The target is the peptide methionine sulfoxide reductase MsrA from Betaproteobacteria: MVETTFLAGGCFWCLEAVFQRVRGVSRVQSGYMGGELAQPSYEKICSGRTGHAEVVCVHFDPAQVSFESLLEIFFAIHDPTTLNRQGHDIGSQYRSAVFAVGSQQLEQAQAFLQRLGQSGHYKDPIVTQLQLVTEAEFTGQAGITSKTFWPAEADHDNYFDRNPYQGYCMAVVRPKVEKAASLFADRLA

The starting binder is a nanobody (VHH) of 124 residues: QVQLVESGGGLVQAGDSLTLSCAASGRTSSIFEMGWFRQHPGKEREFVASIVRRNGVTYYADSVKGRFTISRDDVKNMVYLQMNSLKPEDTAVYYCAAHPISGGGYSGEGNAYWGQGTQVTVSS

Modelled complex:
Amino acid sequence: MVETTFLAGGCFWCLEAVFQRVRGVSRVQSGYMGGELAQPSYEKICSGRTGHAEVVCVHFDPAQVSFESLLEIFFAIHDPTTLNRQGHDIGSQYRSAVFAVGSQQLEQAQAFLQRLGQSGHYKDPIVTQLQLVTEAEFTGQAGITSKTFWPAEADHDNYFDRNPYQGYCMAVVRPKVEKAASLFADRLA
Amino acid sequence: QVQLVESGGGLVQAGDSLTLSCAASGRTSSIFEMGWFRQHPGKEREFVASIVRRNGVTYYADSVKGRFTISRDDVKNMVYLQMNSLKPEDTAVYYCAAHPISGGGYSGEGNAYWGQGTQVTVSS
């Protein structure tokens, strides 16, 4: 059975490129979530004033890859200690967040964050936001709210694979893909 | 929809400096990143340097770090490449590139707009 989750950790080109390569992940869709603005455009998101984060919607088979395994990869490829920023990308749209689908994912994410914070790996506190969402909420069936997911413009689809030699992609995206390949080789397709 | 015009190329001696300029016109509001690529004779284009429009962050190929500096003038939609301590291996055609946020200008080479190129020749 396919599960869904939403991960925010900087530019969604990075997250898309990494999670598309994970065995057991069947779809990765870039988009916007967490703000009140309906049908947001990329340009409006870039203002940092919409409340939306750049996210990826990850569809996965839990028999092939666990939610905890996705979190291991997620936290390995971004800095969860920088409030409303990821590296040089400044703004609330680049914040670290997990939109957990259902109470089981929420509990797993909370336990994971607690262990990560106790690990001593980071000099600064983890600032990752954790939000509970339901399918009715993220699809908009329960009305449009800050828990509604908005797909990004189609031009963002597979951006790294289409632009592998663009400077940002080589300097920011590729190192994260390579880090994931180095640390999680047995989990990649 | 985006036109790029390079200038500033030429013949120089090893150790010299040179500044390339790139003027962008057309629908420039959609550009995410501008930069420079170069093509050595008989080889594919390679990345040289880039600057992200929204935050001014710069990236460089390892072969040019410390010698080349990219800068911009957002009001004039200009990007500059200051090339110092030039070497014969820097000889190439230099191309300005603009990568849009949305890919309205799709090509078989990705979603970039390219200039016509300017020749830089560094004699030993």

The site is largely helical and includes target Trp13, Tyr42 and a stretch from Asp155 to Val172, with loop residues His88, Asp89 and Tyr94. At the start, binder Phe32, Glu33, Phe47 and Tyr59 gather around target Gly167 and Tyr168. Binder Arg54, Asn55 and Val57 meet the His88 loop, while Ile101 rests against target Tyr42 and His156.

Numbering is sequential along each chain and follows no antibody scheme. Every structure and every effect on binding here is a computational prediction, not a measurement.

## Variant 1: positions 55 and 111

How does p.Asn55Leu with p.Asn111Asp rate as a change to binding? Very harmful, by prediction. In the starting binder, CDR2 Asn55 hydrogen-bonds to target Asp89 and the His88 backbone, and the backbone of CDR3 Asn111 bonds to target Asn163. The variant cannot be placed reliably. Leucine has no polar side chain and aspartate adds a charge, so either swap could be responsible.

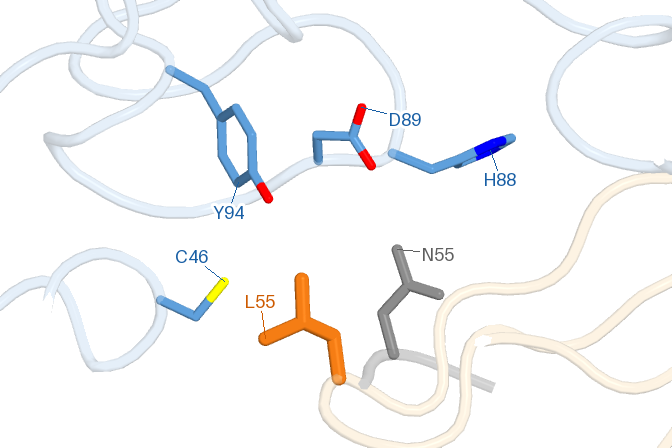
Binder p.Asn55Leu is shown with target His88, Asp89 and Tyr94, the old side chain gray, the new one orange and the target residues blue. Each close-up shows one of several predicted models, with close polar atoms joined by dashes; a bond that most other predictions lack is treated as absent in the text.

## Variant 2: positions 102 and 106

Should p.Ser102Gly with p.Tyr106Thr be considered a downgrade from the starting design? No, it is a predicted upgrade and becomes the current lead. In CDR3, Ser102 rests against target Asp155, whereas Gly102 only grazes Asp155 and Arg162. Neither residue at binder position 106 holds a contact, and binder Asn55 loses its hydrogen bond to target Asp89. These contacts do not explain the gain.

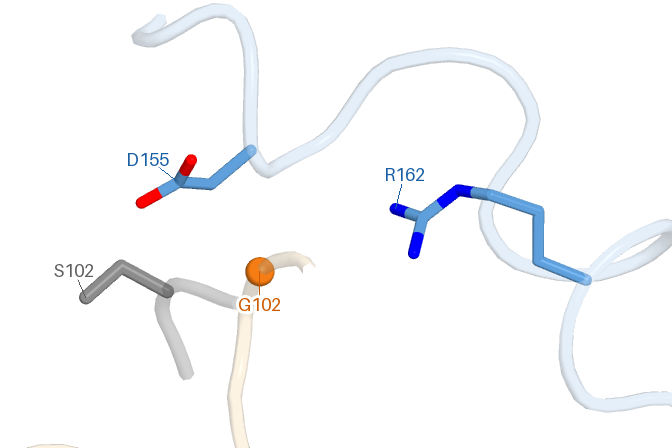
Binder p.Ser102Gly is shown with target Asp155 and Arg162.

## Variant 3: position 99

What does p.His99Trp do to affinity? Nothing meaningful is predicted, so the current lead stands. CDR3 His99 lies against target Gln166. The larger tryptophan also reaches target Asn163, and the backbone of binder Asn111 bonds to that residue. Added contact need not make a better design.

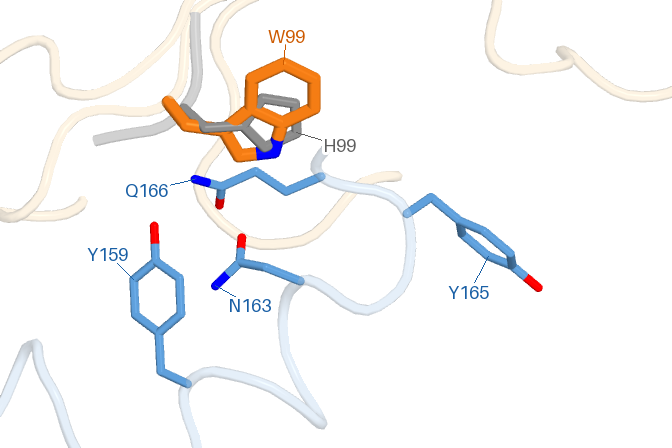
Binder p.His99Trp is shown with target Asn163, Tyr165 and Gln166.

## Variant 4: positions 99, 100 and 110

Is the variant with p.His99Phe, p.Pro100Val and p.Gly110Ser worse at binding than the current lead? No, it is predicted to be far better, and all three CDR3 swaps carry forward.

Phe99 keeps the contact with target Gln166. Val100 gives up proline's backbone hydrogen bond to target Tyr159, while Ser110 bonds to target Asn163, where glycine has no lasting contact. Binder Glu33 also gains a bond to the target Gly167 backbone, and binder Ile101 now reaches target Trp13 and Tyr159. The loop may be settling more snugly, but no single swap can take the credit.

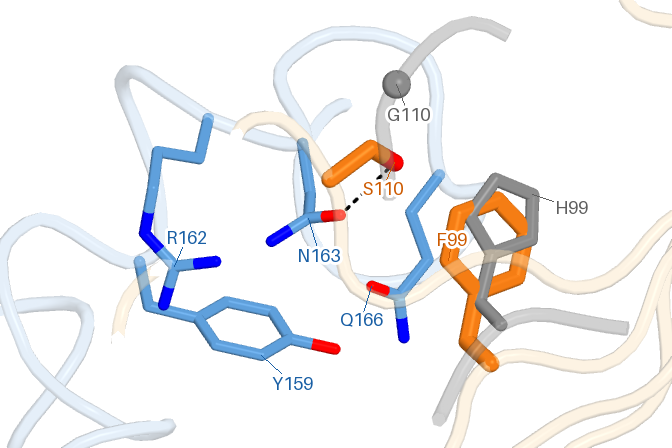
Binder p.His99Phe and p.Gly110Ser are shown with target Tyr159, Asn163 and Gln166.

## Variant 5: position 101

Should p.Ile101His go into affinity maturation? No, it is predicted to undermine binding severely. CDR3 Ile101 sits among target Trp13, Tyr42, His156 and Tyr159, and with histidine no dependable complex emerges. This aromatic pocket probably suits a compact, branched hydrocarbon better than a flat, polar ring.

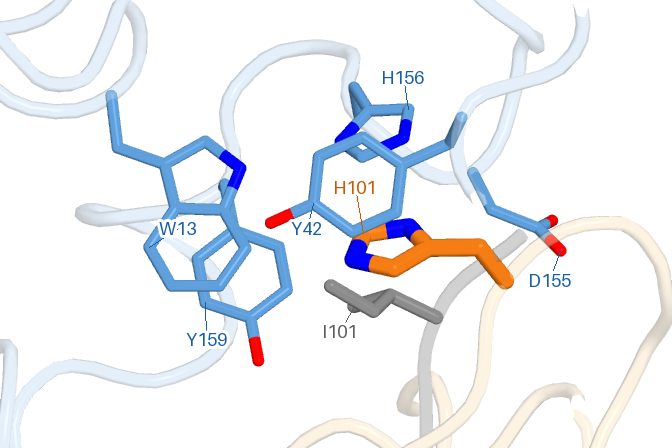
Binder p.Ile101His is shown with target Trp13, Tyr42, His156 and Tyr159.

## Variant 6: position 59

How does p.Tyr59Asp rate as a change to binding? Very harmful, in the prediction. CDR2 Tyr59 covers target Gly167, Tyr168 and Ala171, while the variant's placement is uncertain. A short, charged side chain probably leaves this mostly nonpolar patch uncovered and is costly to bury.

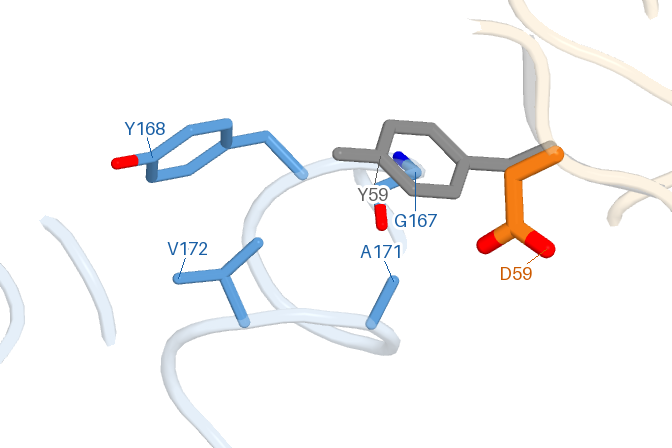
Binder p.Tyr59Asp is laid onto the earlier design's pose beside target Gly167, Tyr168 and Ala171.

## Variant 7: positions 54, 102 and 107

Do p.Arg54Ser, p.Gly102Thr and p.Ser107Met amount to a downgrade? Yes, a large predicted one. In the current lead, CDR2 Arg54 forms a salt bridge with target Asp89 and a hydrogen bond with Tyr94. In CDR3, the Gly102 backbone now bonds to target Asp155, and Ser107 touches target Asp157. Serine at 54 cannot keep the salt bridge, but without a trustworthy structure the cause stays open.

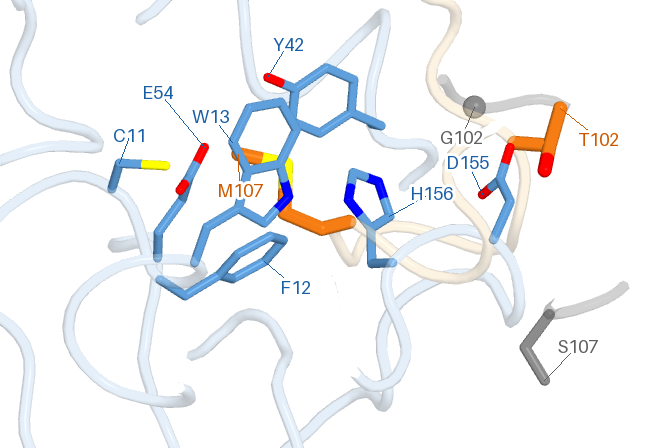
Binder p.Ser107Met and p.Gly102Thr are laid onto the earlier design's pose with target Trp13, Tyr42, Asp155 and His156.

## Variant 8: positions 52, 59 and 103

What do p.Val52Ile, p.Tyr59Lys and p.Gly103Ser do to affinity? They lower predicted affinity sharply, leaving no reliable binding arrangement. In the current lead, CDR2 Val52 only brushes target Tyr168, and CDR3 Gly103 has no stable contact. Trading the binder's Tyr59 ring for a charge is a plausible cause, as in variant 6, though the other swaps may contribute.

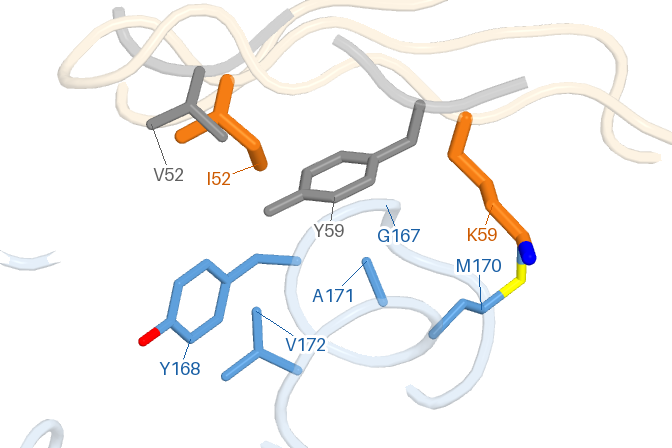
Binder p.Tyr59Lys and p.Val52Ile are shown with target Gly167, Tyr168 and Ala171.

## Variant 9: position 107

Is the p.Ser107Val variant worse at binding than the current lead? No, it is predicted to be better, and it takes over as lead. CDR3 Ser107 touches target Asp157, yet Val107 makes no persistent contact, so the contacts do not account for the gain. Valine's branching restricts the backbone and might favor a useful loop shape.

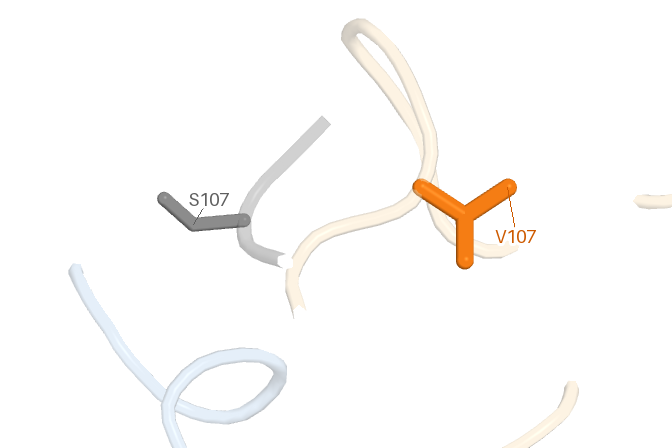
Binder p.Ser107Val is shown with the old binder laid onto the new pose and no target residue near enough to draw.

## Variant 10: positions 102, 109 and 111

Should p.Gly102Ala, p.Glu109Asp and p.Asn111Asp go into affinity maturation? No, together these CDR3 swaps greatly weaken predicted binding. Ala102 keeps the backbone bond to target Asp155, and position 109 still only skims target Arg162.

Position 111 changes most. In the current lead, Asn111 lies against target Tyr159 and hydrogen-bonds to Arg162, Asn163 and the Asp155 backbone, whereas Asp111 merely grazes Asp155 and Arg162. Aspartate's side chain cannot donate hydrogen bonds, which may unravel this network. Binder Ser110 also loses its bond to target Asn163, and binder Glu33 its packing against target Gly167, although binder Asn55 regains target Asp89.

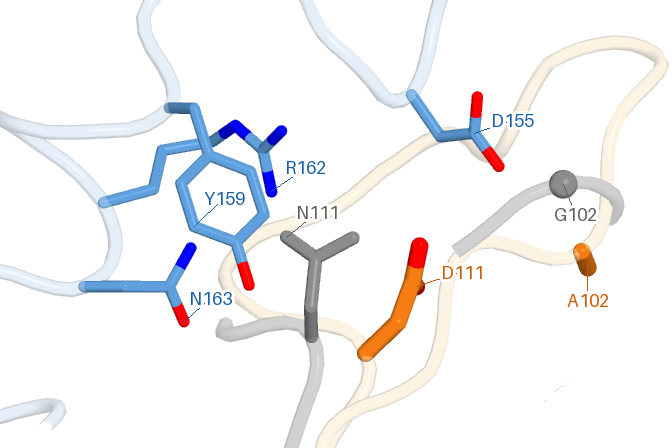
Binder p.Asn111Asp and p.Gly102Ala are shown with target Asp155, Tyr159, Arg162 and Asn163.

## Variant 11: position 99

How does p.Phe99Trp rate as a change to binding? Neutral, by prediction, so Phe99 stays. Both rings lean on target Gln166, and tryptophan adds Asn163. As in variant 3, this CDR3 position seems to accept a larger ring without profiting from it.

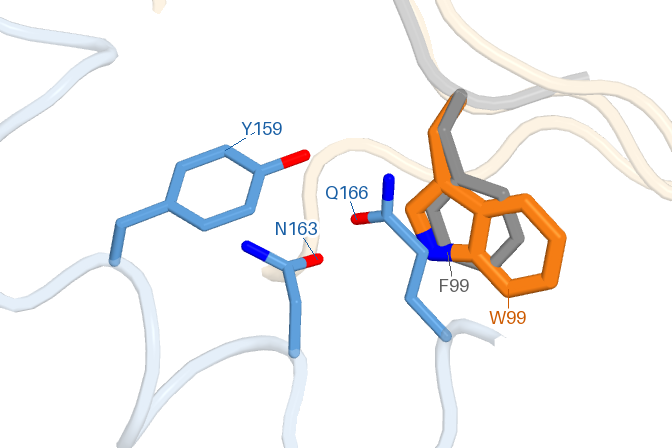
Binder p.Phe99Trp is shown with target Tyr159, Asn163 and Gln166.

## Variant 12: positions 54 and 110

Should p.Arg54Gly with p.Ser110Asn count as a downgrade? Yes, a steep one is predicted, and no convincing complex forms in the model. In the current lead, binder Arg54 now only brushes target Cys46 and Tyr94, while binder Ser110 bonds to target Asn163. Glycine may loosen CDR2, or asparagine may be too large for serine's place in CDR3.

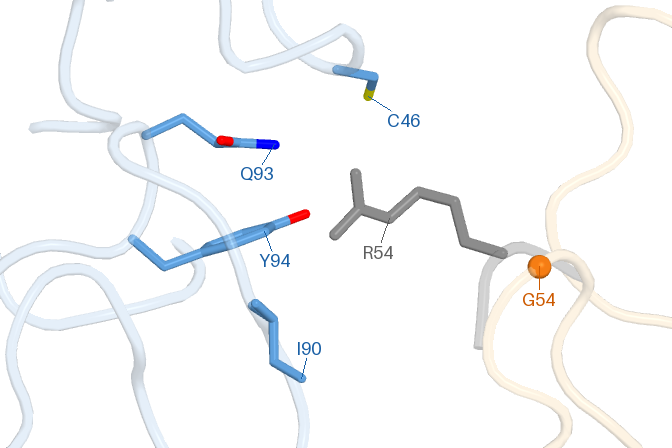
Binder p.Arg54Gly is laid onto the earlier design's pose near target Cys46 and Tyr94.

## Variant 13: positions 54, 59 and 102

What do p.Arg54Tyr, p.Tyr59Gly and p.Gly102Lys do to affinity? They are predicted to lower it greatly, and the new contacts cannot be assigned. The binder loses its ring over target Gly167, Tyr168 and Ala171, and a charge near target Tyr94. It also gains a long side chain where its backbone meets target Asp155. Any of these could matter.

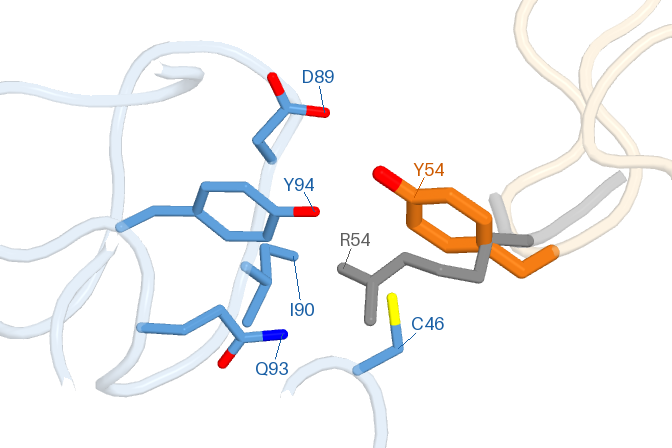
Binder p.Arg54Tyr is laid onto the earlier design's pose near target Cys46, Asp89 and Tyr94.

## Variant 14: positions 33 and 59

Is the variant with p.Glu33Leu and p.Tyr59Gln worse at binding than the current lead? Yes, far worse in the prediction, with no settled placement. CDR1 Glu33 hydrogen-bonds to target Gln166 and the backbone of Gly167 and Tyr168, which leucine's side chain cannot do. Glutamine removes binder Tyr59's ring from the same patch, so both swaps may weaken one anchor.

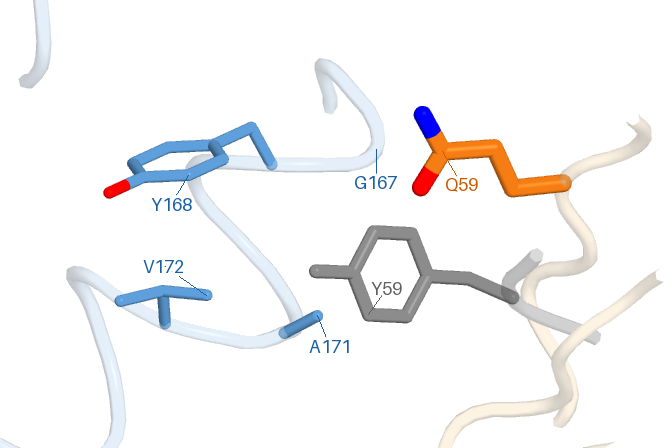
Binder p.Tyr59Gln is shown with target Gly167, Tyr168 and Ala171.

## Variant 15: positions 59 and 101

Should p.Tyr59Phe and p.Ile101Trp go into affinity maturation? No, the pair is expected to damage binding badly. Binder Phe59 keeps tyrosine's contacts and adds target Val172. Binder Trp101 touches target Tyr42 and Glu43 but loses isoleucine's contacts with Trp13, His156 and Tyr159. Tryptophan seems too bulky for the pocket, though a cost from losing the Tyr59 hydroxyl cannot be excluded.

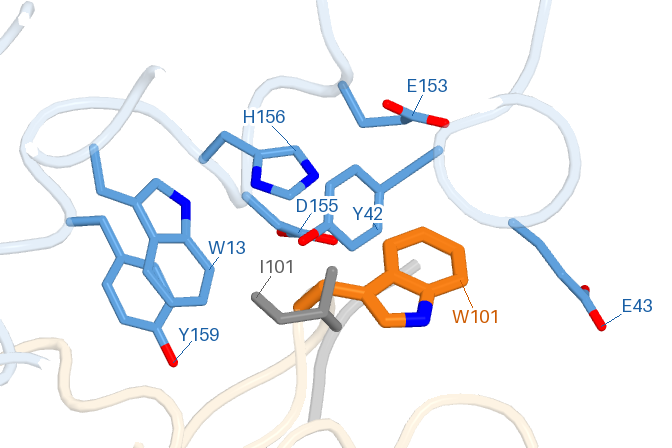
Binder p.Ile101Trp is shown with target Trp13, Tyr42, Glu43, His156 and Tyr159.

## Variant 16: positions 57, 99 and 101

How do p.Val57Leu, p.Phe99Ser and p.Ile101Leu rate as a change to binding? Very harmful, as computed. CDR2 Leu57 still meets target His88, binder Leu101 keeps isoleucine's partners, and binder Ser99 replaces ring packing with a hydrogen bond to target Gln166.

Elsewhere, binder Asn55, Ser110 and Asn111 lose hydrogen bonds to the target's His88 backbone, Asn163 and Asp155 backbone, respectively. The altered shapes may shift both loops, but no swap is isolated.

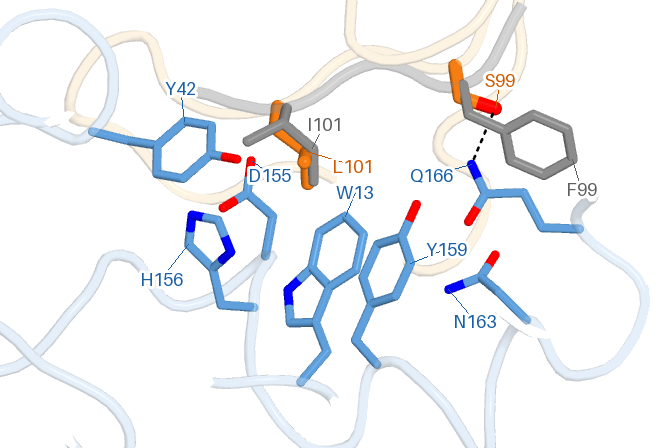
Binder p.Ile101Leu and p.Phe99Ser are shown with target Trp13, Tyr42, His156, Tyr159 and Gln166.

## What this target wants

The best design overall is variant 9: QVQLVESGGGLVQAGDSLTLSCAASGRTSSIFEMGWFRQHPGKEREFVASIVRRNGVTYYADSVKGRFTISRDDVKNMVYLQMNSLKPEDTAVYYCAAFVIGGGGTVGESNAYWGQGTQVTVSS

It carries p.His99Phe, p.Pro100Val, p.Ser102Gly, p.Tyr106Thr, p.Ser107Val and p.Gly110Ser, all in CDR3. Its interface is modelled with confidence, and its predicted binding is far better than the starting design's.

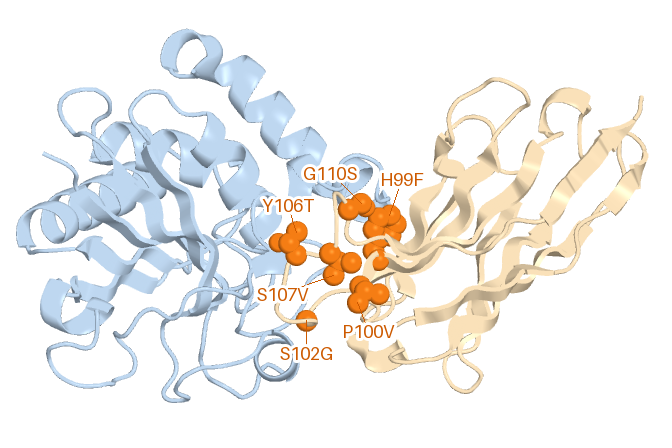
The whole final complex is shown with the target pale blue, the binder pale orange and side chains that differ from the start as orange spheres.

The predictions favor isoleucine at binder position 101, within the pocket of target Trp13, Tyr42, His156 and Tyr159. Around target Gly167 and Tyr168, they favor tyrosine at binder position 59 and a hydrogen-bond acceptor, glutamate, at 33, supported by binder Phe32 and Phe47. Binder Ser110 and Asn111 supply small, neutral polar partners for target Asn163. Binder Gly102 offers its backbone to target Asp155, while binder Asn55 and Val57 hold target His88. At binder position 99, phenylalanine and tryptophan serve about equally.

The clearest things to avoid in the binder are histidine at 101 and aspartate at 59, each tested alone. The predictions also disfavor every other variant that replaces Ile101 or Tyr59, and all that replace Glu33, Arg54 or Asn111, though those swaps appear only in combinations. They favor keeping these residues while varying the surrounding CDR3 positions, including ones that hold no contact with the target.